Changing a minibinder against a phosphohexomutase domain

The target is an alpha-D-phosphohexomutase alpha/beta/alpha domain-containing protein from Bacteroidota, possibly just one domain of it.

Target sequence: MNKIKFGTDGWRAIIGDDYTVENVARVTVAVAKFLHERYENPSVVIGHDCRFAGKLFADTAAKVFALNNIKVMLAHSFVTTPMVSLAVVQRNASLGVVITASHNPPSYNGYKLKGEFGGPLLPNDVEIVENLIPDKCDLDFKSVKIEDFIFKNILK

Starting binder, a 63-residue minibinder: GRFADLFERAGATAHRDDDGQPVIDFENFEEVAELLESLDSYEEYKEFVDELRDYADERVLSQ

In silico complex, binder last:
Amino acid sequence: MNKIKFGTDGWRAIIGDDYTVENVARVTVAVAKFLHERYENPSVVIGHDCRFAGKLFADTAAKVFALNNIKVMLAHSFVTTPMVSLAVVQRNASLGVVITASHNPPSYNGYKLKGEFGGPLLPNDVEIVENLIPDKCDLDFKSVKIEDFIFKNILK
Amino acid sequence: GRFADLFERAGATAHRDDDGQPVIDFENFEEVAELLESLDSYEEYKEFVDELRDYADERVLSQ
Repeated sequence: MNKIKFGTDGWRAIIGDDYTVENVARVTVAVAKFLHERYENPSVVIGHDCRFAGKLFADTAAKVFALNNIKVMLAHSFVTTPMVSLAVVQRNASLGVVITASHNPPSYNGYKLKGEFGGPLLPNDVEIVENLIPDKCDLDFKSVKIEDFIFKNILK
Repeated sequence: GRFADLFERAGATAHRDDDGQPVIDFENFEEVAELLESLDSYEEYKEFVDELRDYADERVLSQ
């Protein structure tokens, strides 16, 4: 079964099992489609905490967003969930993505969504995103250079 | 406002970013982070956002 269940606190899975580069890309395609349905000029703030491979997964999301014509503001260092919430509000971003699994065991990572108000994306909107997740991501995101999207002063 | 004392305790300073947008930097983010984690509803976040933006605007305009 290749369906991803997003839940109210975001998507959480075991790194290397269900939490993979391909599945992060699949989720990100859905989020990008959701944003284009709601915003004329959509933008996202992306950050990750110190969990294993956080940079790899955050970079993957940034590349997929960029290929879907979403403006990306990618944090250059580790951030907490509240830091992303504040950055979304202060940068007037459409949405925030936090690559974290909070209090789950260290083998987990996750994909949290923050709405434009800085809080968790509302349940109805999470359901829309979940229903948009494709069976696979066909984009060649691995060829995209990340240096073009990093904003060093987004999160202090 | 409800959050003004918090902003002052956290060492809030206002400036304009490269796009001219008023923003707040916090010298100590810990108490702000705890508040954000305690908010339970869209309405509470909206109140925080509105007060933060008003605080930033007032401080930038005063200088």

The target's site includes helical residues Pro82, Met83, Ser85, Leu86, Val89, Gln90 and Arg91, strand residues Lys71 and Lys114, and loop residues such as Asn92, Glu116 to Pro120, and Leu122. All structures and binding outcomes here are computed, and none is measured in an assay.

Each step changes the reference, meaning the best design so far. Changed residues are always the binder's, and the residues they touch are the target's.

Q: In the binder's third helix, Tyr42 rests on Phe117, and Tyr45 covers Phe117 through Pro120. Can I order p.Tyr42Phe with p.Tyr45Ile without worrying about losing binding?

A: No, predicted binding drops sharply, and no reliable placement emerges. Branched isoleucine may fit the glycine-rich loop poorly, but either change could be responsible.

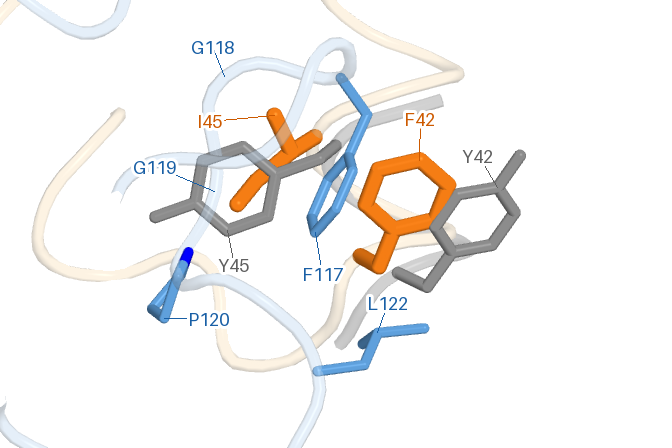
The p.Tyr42Phe and p.Tyr45Ile changes, overlaid on the reference pose near Phe117 to Pro120, with old side chains gray, new ones orange and target residues blue. Only one of the repeated predictions is pictured each time, with dashes for its possible hydrogen bonds; the text counts only contacts that most of the models share.

Q: Arg53, in the same helix, hydrogen-bonds to Asn92 and the Val89 backbone. May I ask whether p.Arg53Tyr is bad news for binding?

A: Yes, the prediction is very bad news. The binder finds no convincing pose, perhaps because a large, rigid ring cannot fit here.

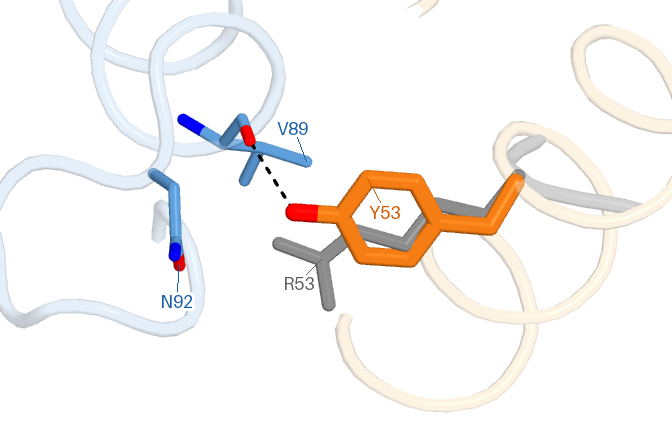
The p.Arg53Tyr change beside Val89 and Asn92.

Q: Val49, also in the third helix, lies against Val89. Does p.Val49Lys hurt binding?

A: No, it is predicted to help, and Lys49 joins the reference. Lysine keeps the Val89 contact and hydrogen-bonds to the Glu116 backbone, although Arg53 loses its bond to Val89. The long chain probably supplies nonpolar packing while delivering its amine to the loop.

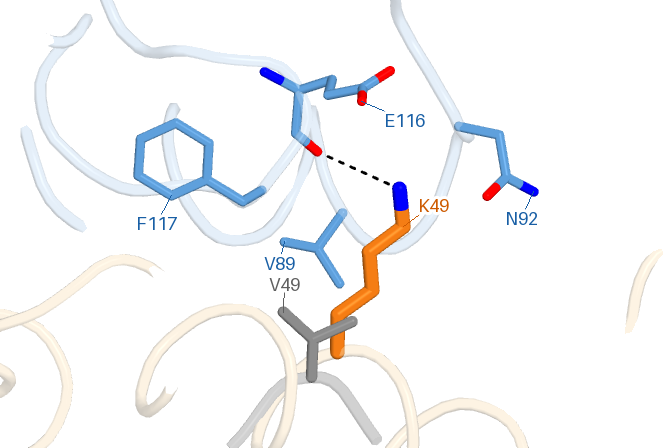
The p.Val49Lys change among Val89, Asn92, Glu116 and Phe117.

Q: Ile24, in the second strand, makes a backbone hydrogen bond to Gln90, and Glu37, in the second helix, touches Pro82. Is the variant with p.Ile24Val and p.Glu37Asn a weaker or stronger partner?

A: Weaker, the prediction suggests. Val24 keeps the bond, but Asn37 only grazes Pro82. Lost packing may explain this, though the valine could also contribute.

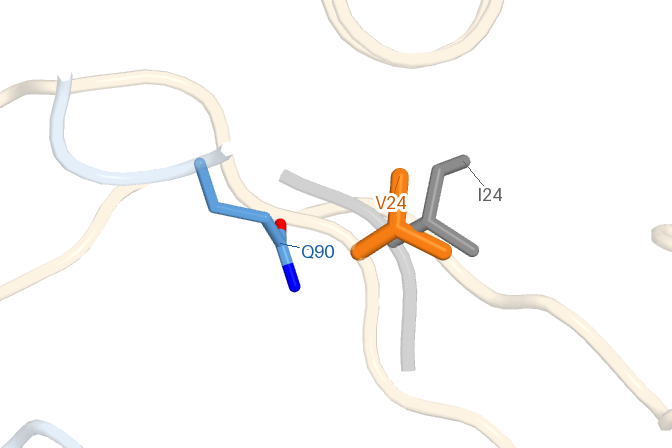
The p.Ile24Val change beside Gln90.

Q: Asp18, in a loop, has no lasting target contact, while Phe29, in the second helix, covers Pro82, Met83 and Leu86. Can I safely order p.Asp18Ser with p.Phe29Pro?

A: Yes, predicted binding holds steady, and the reference stands. Ser18 stays unengaged, and Pro29 touches only Met83. Some other contacts go, but new salt bridges from Asp19 to Lys71 and Asp25 to Arg91 may compensate.

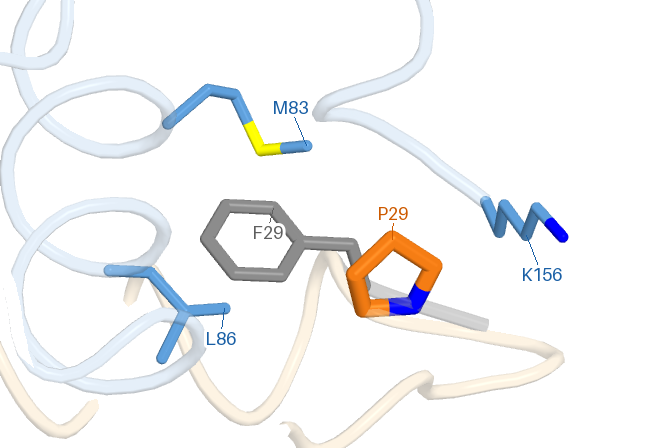
The p.Phe29Pro change near Met83 and Leu86, with the old binder overlaid on the new pose.

Q: Leu52, in the third helix, sits against Gln90. Would you mind telling me whether p.Leu52Gln is bad news?

A: Yes, a large loss is predicted. Gln52 touches Val89 and bonds to its backbone, but the binder shifts, and Phe29 and Leu36 leave Pro82. The new hydrogen bond apparently cannot replace leucine's nonpolar fit.

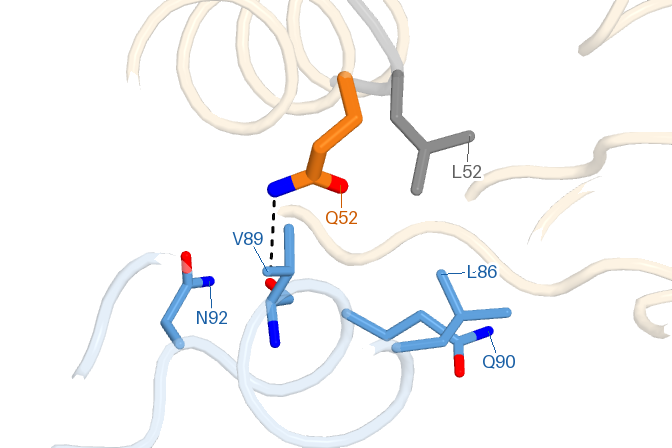
The p.Leu52Gln change near Leu86, Val89 and Gln90.

Q: Phe26, in the second strand, leans on Leu86, and Glu37 on Pro82. Does p.Phe26Gln with p.Glu37Ala hurt binding?

A: Yes, badly, by prediction. Ala37 still meets Pro82, but Gln26 merely brushes Lys156, and Lys49 loses its Glu116 bond. Removing the ring from hydrophobic Leu86 is the likelier cause, though this step cannot isolate it.

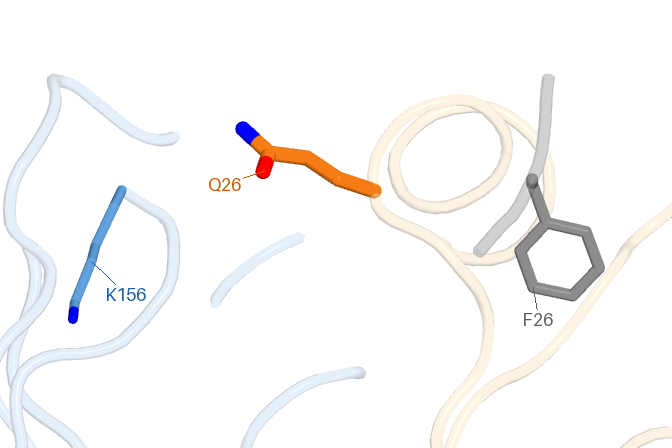
The p.Phe26Gln change near Lys156, with the old binder overlaid on the new pose.

Q: Phe29 covers Pro82, Met83 and Leu86, and Tyr45 spans Phe117 through Pro120. Do p.Phe29Pro and p.Tyr45Lys make a weaker or stronger partner?

A: Stronger, as modelled, and both enter the reference. The binder shifts, with Pro29 skimming Leu86 and Lys45 lying along Phe117 and Gly119. Asp19 pairs with Lys71, and Gln21 bonds to the Arg91 backbone. Smaller or more flexible side chains may allow a better seating, but neither change earns the credit alone.

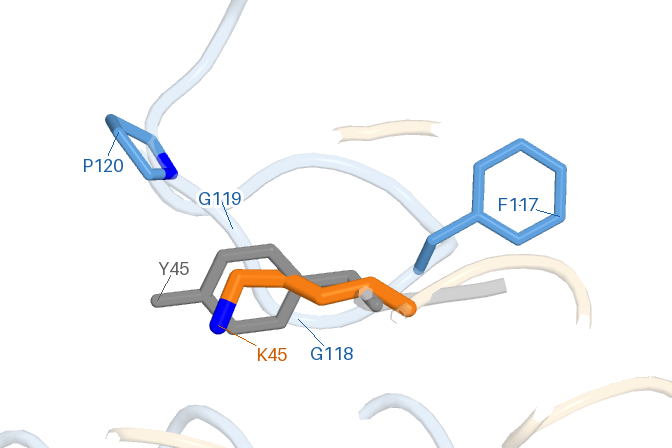
The p.Tyr45Lys change beside Phe117 to Pro120.

Q: Gln21, in the second strand, hydrogen-bonds to Asn92 and the Arg91 backbone, while Lys46, in the third helix, touches Phe117. Can I order p.Gln21Phe with p.Lys46Glu without worry?

A: No, binding is expected to fall steeply. Phe21 rests on Arg91 without those bonds, Glu46 stays on Phe117, and the Asp19 and Asp25 salt bridges disappear. Lost polar contacts or the reversed charge could be to blame.

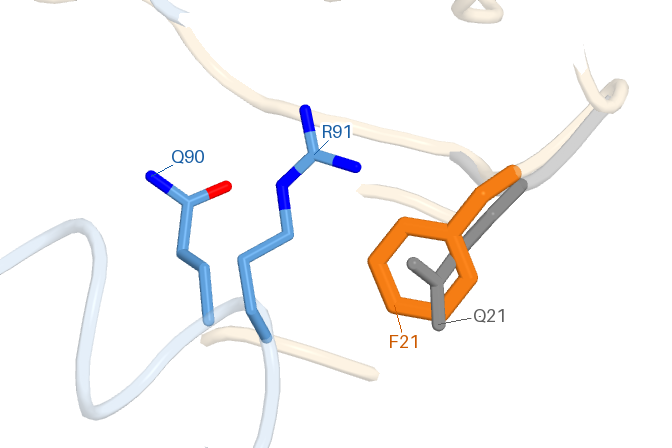
The p.Gln21Phe change near Gln90 and Arg91, with the old binder overlaid on the new pose.

Q: Gln21 bonds to Arg91 and Asn92, and Phe48, in the third helix, covers Leu86 and Val89. I would like to ask whether p.Gln21Asp with p.Phe48Trp is bad news.

A: Yes, predicted binding is far worse, with no dependable pose. Tryptophan may crowd the helix, or the shorter aspartate may miss glutamine's partners.

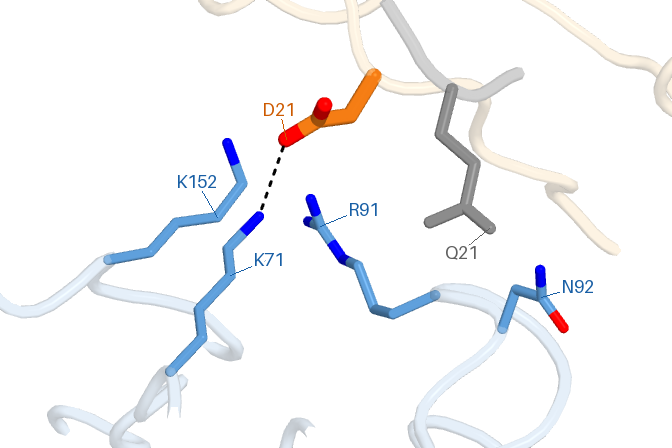
The p.Gln21Asp change near Lys71, Arg91 and Asn92.

Q: Glu37 lies against Pro82. Does p.Glu37Gln hurt binding?

A: No, predicted binding is essentially unchanged, and the reference keeps Glu37. Glutamine makes the same contact, suggesting that the charge matters little.

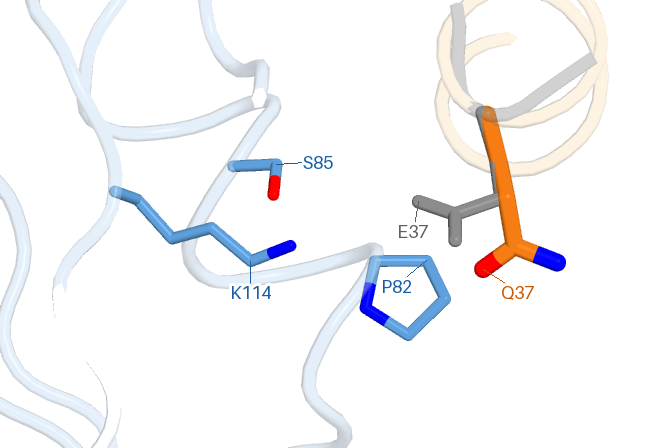
The p.Glu37Gln change near Pro82, Ser85 and Lys114.

Q: Asp17, in the first strand, now forms a salt bridge with Lys71, and Ala33, in the second helix, meets Pro82 and Leu86. Do p.Asp17Val and p.Ala33Trp give a weaker or stronger partner?

A: Much weaker, in the model. Val17 hardly touches the target, while Trp33 lies on Pro82 and bonds to Ser85. The binder moves, and Asp19 trades Lys71 for Arg91. Bulk at a close contact and the missing charge may both contribute.

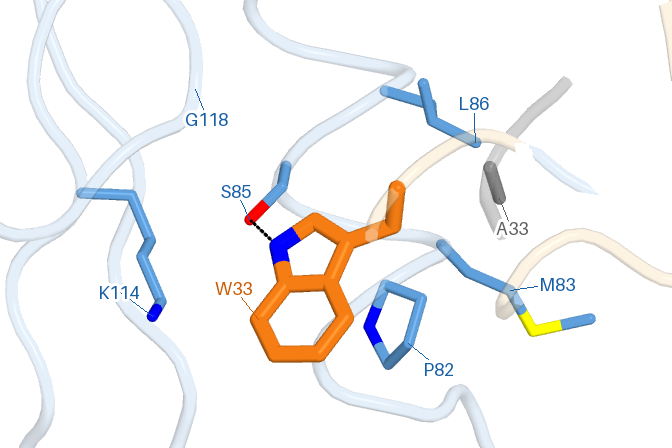
The p.Ala33Trp change near Pro82, Ser85 and Leu86.

Q: Phe26 now rests on Leu86 and Gln90. Can I order p.Phe26Tyr without risking binding?

A: No, a large drop is predicted. Tyr26 touches and hydrogen-bonds to Gln90 but leaves Leu86, and the Asp19 bridge to Lys71 breaks. The added hydroxyl seems to draw the ring off its hydrophobic seat.

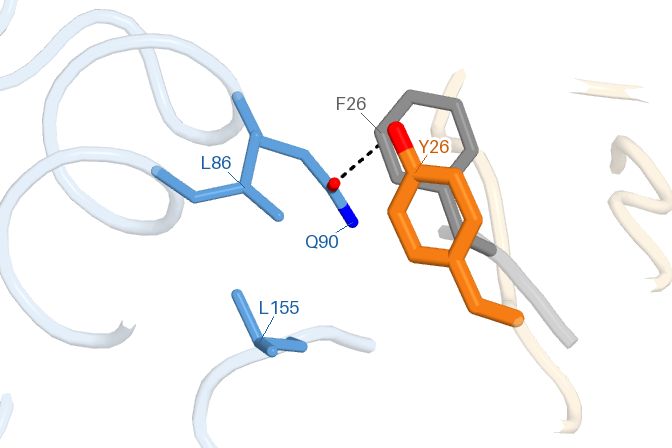
The p.Phe26Tyr change near Leu86, Gln90 and Leu155.

Q: Ala33 meets Pro82 and Leu86, and Lys46 touches Phe117. If I may ask, is p.Ala33Val with p.Lys46Glu bad news?

A: Yes, the computed loss is severe, and the pose is uncertain. Even valine may be too big here, or Glu46 may be unwelcome near the target's acidic Glu116. Neither is tested alone.

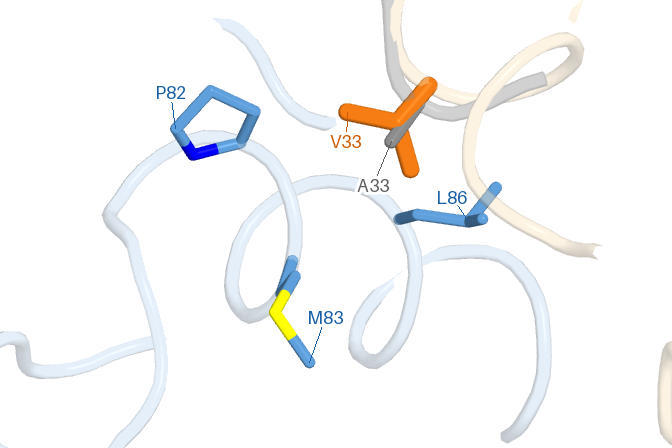
The p.Ala33Val change, overlaid on the reference pose near Pro82, Met83 and Leu86.

Q: Tyr42 touches Phe117 and Leu122, while Arg53 lies on Asn92 and bonds to the Gln90 backbone. Does p.Tyr42Glu with p.Arg53Leu hurt binding?

A: No, it should help, the prediction says, and both join the reference. Glu42 retains Leu122 and Leu53 retains Asn92, while Gln21 loses its Arg91 bond. These reduced contacts do not explain the gain, but they suggest that neither the ring nor arginine's hydrogen bond is essential.

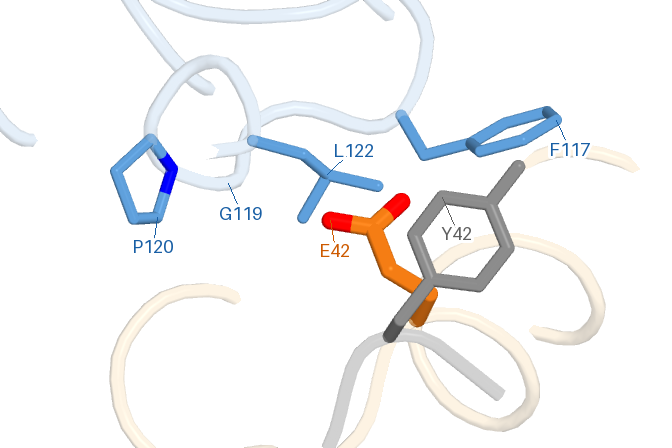
The p.Tyr42Glu change near Phe117 and Leu122.

Q: Lys49 lies against Val89, Asn92 and Phe117, bonding to Asn92 and the Glu116 backbone, and Leu52 touches Val89. Do p.Lys49Ile and p.Leu52Trp make a weaker or stronger partner?

A: Far weaker, by prediction, with no trustworthy pose. Isoleucine cannot form lysine's side-chain hydrogen bonds, and tryptophan may be too large beside Val89.

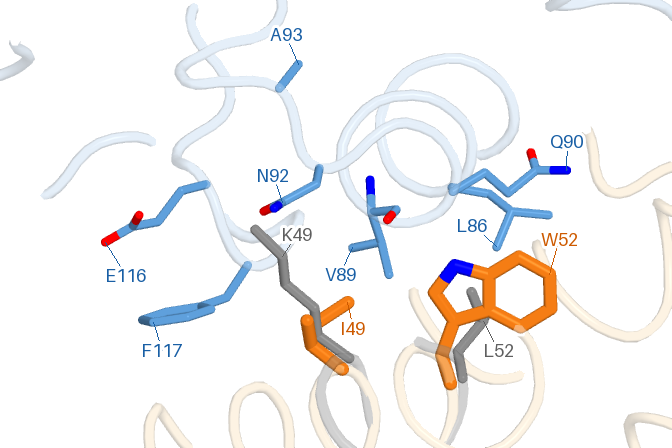
The p.Lys49Ile and p.Leu52Trp changes, overlaid on the reference pose near Val89, Asn92, Glu116 and Phe117.

The best design carries p.Phe29Pro, p.Tyr42Glu, p.Tyr45Lys, p.Val49Lys and p.Arg53Leu. Its predicted binding is far better than the starting binder's, and its interface is modelled with confidence.

Final sequence: GRFADLFERAGATAHRDDDGQPVIDFENPEEVAELLESLDSEEEKKEFKDELLDYADERVLSQ

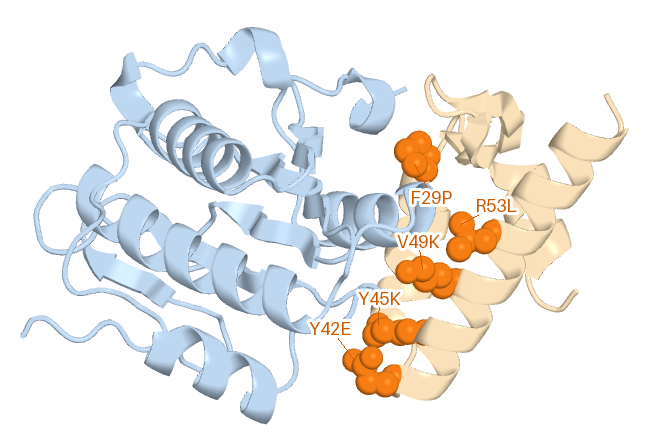
The final complex, with the target pale blue, the binder pale orange and side chains that differ from the start as orange spheres.

The predictions favor a close, nonpolar fit over the target's Pro82, Met83, Leu86 and Val89. The binder provides it mainly through Phe26, Ala33, Phe48 and Leu52, supported by Pro29, Val32 and Leu36. Single changes argue against added polarity at 26 and 52, while paired changes more tentatively argue against added bulk at 33, 48 and 52.

Beside the target's Phe117 loop, the predictions favor long, flexible lysines at binder positions 45, 46 and 49. The evidence is clearest for Lys49, which combines packing with hydrogen bonds to Asn92 and the Glu116 backbone, and glutamate at 46 appears only in poorly predicted variants. Along the strand edge, the favored design pairs its Asp19 and Asp25 with the target's Lys71 and Arg91, while Ile24 makes backbone bonds to Gln90 and Arg91. Binder position 37 accepts glutamate or glutamine, 42 needs no ring, and 53 accommodates leucine, whereas tyrosine there is best avoided.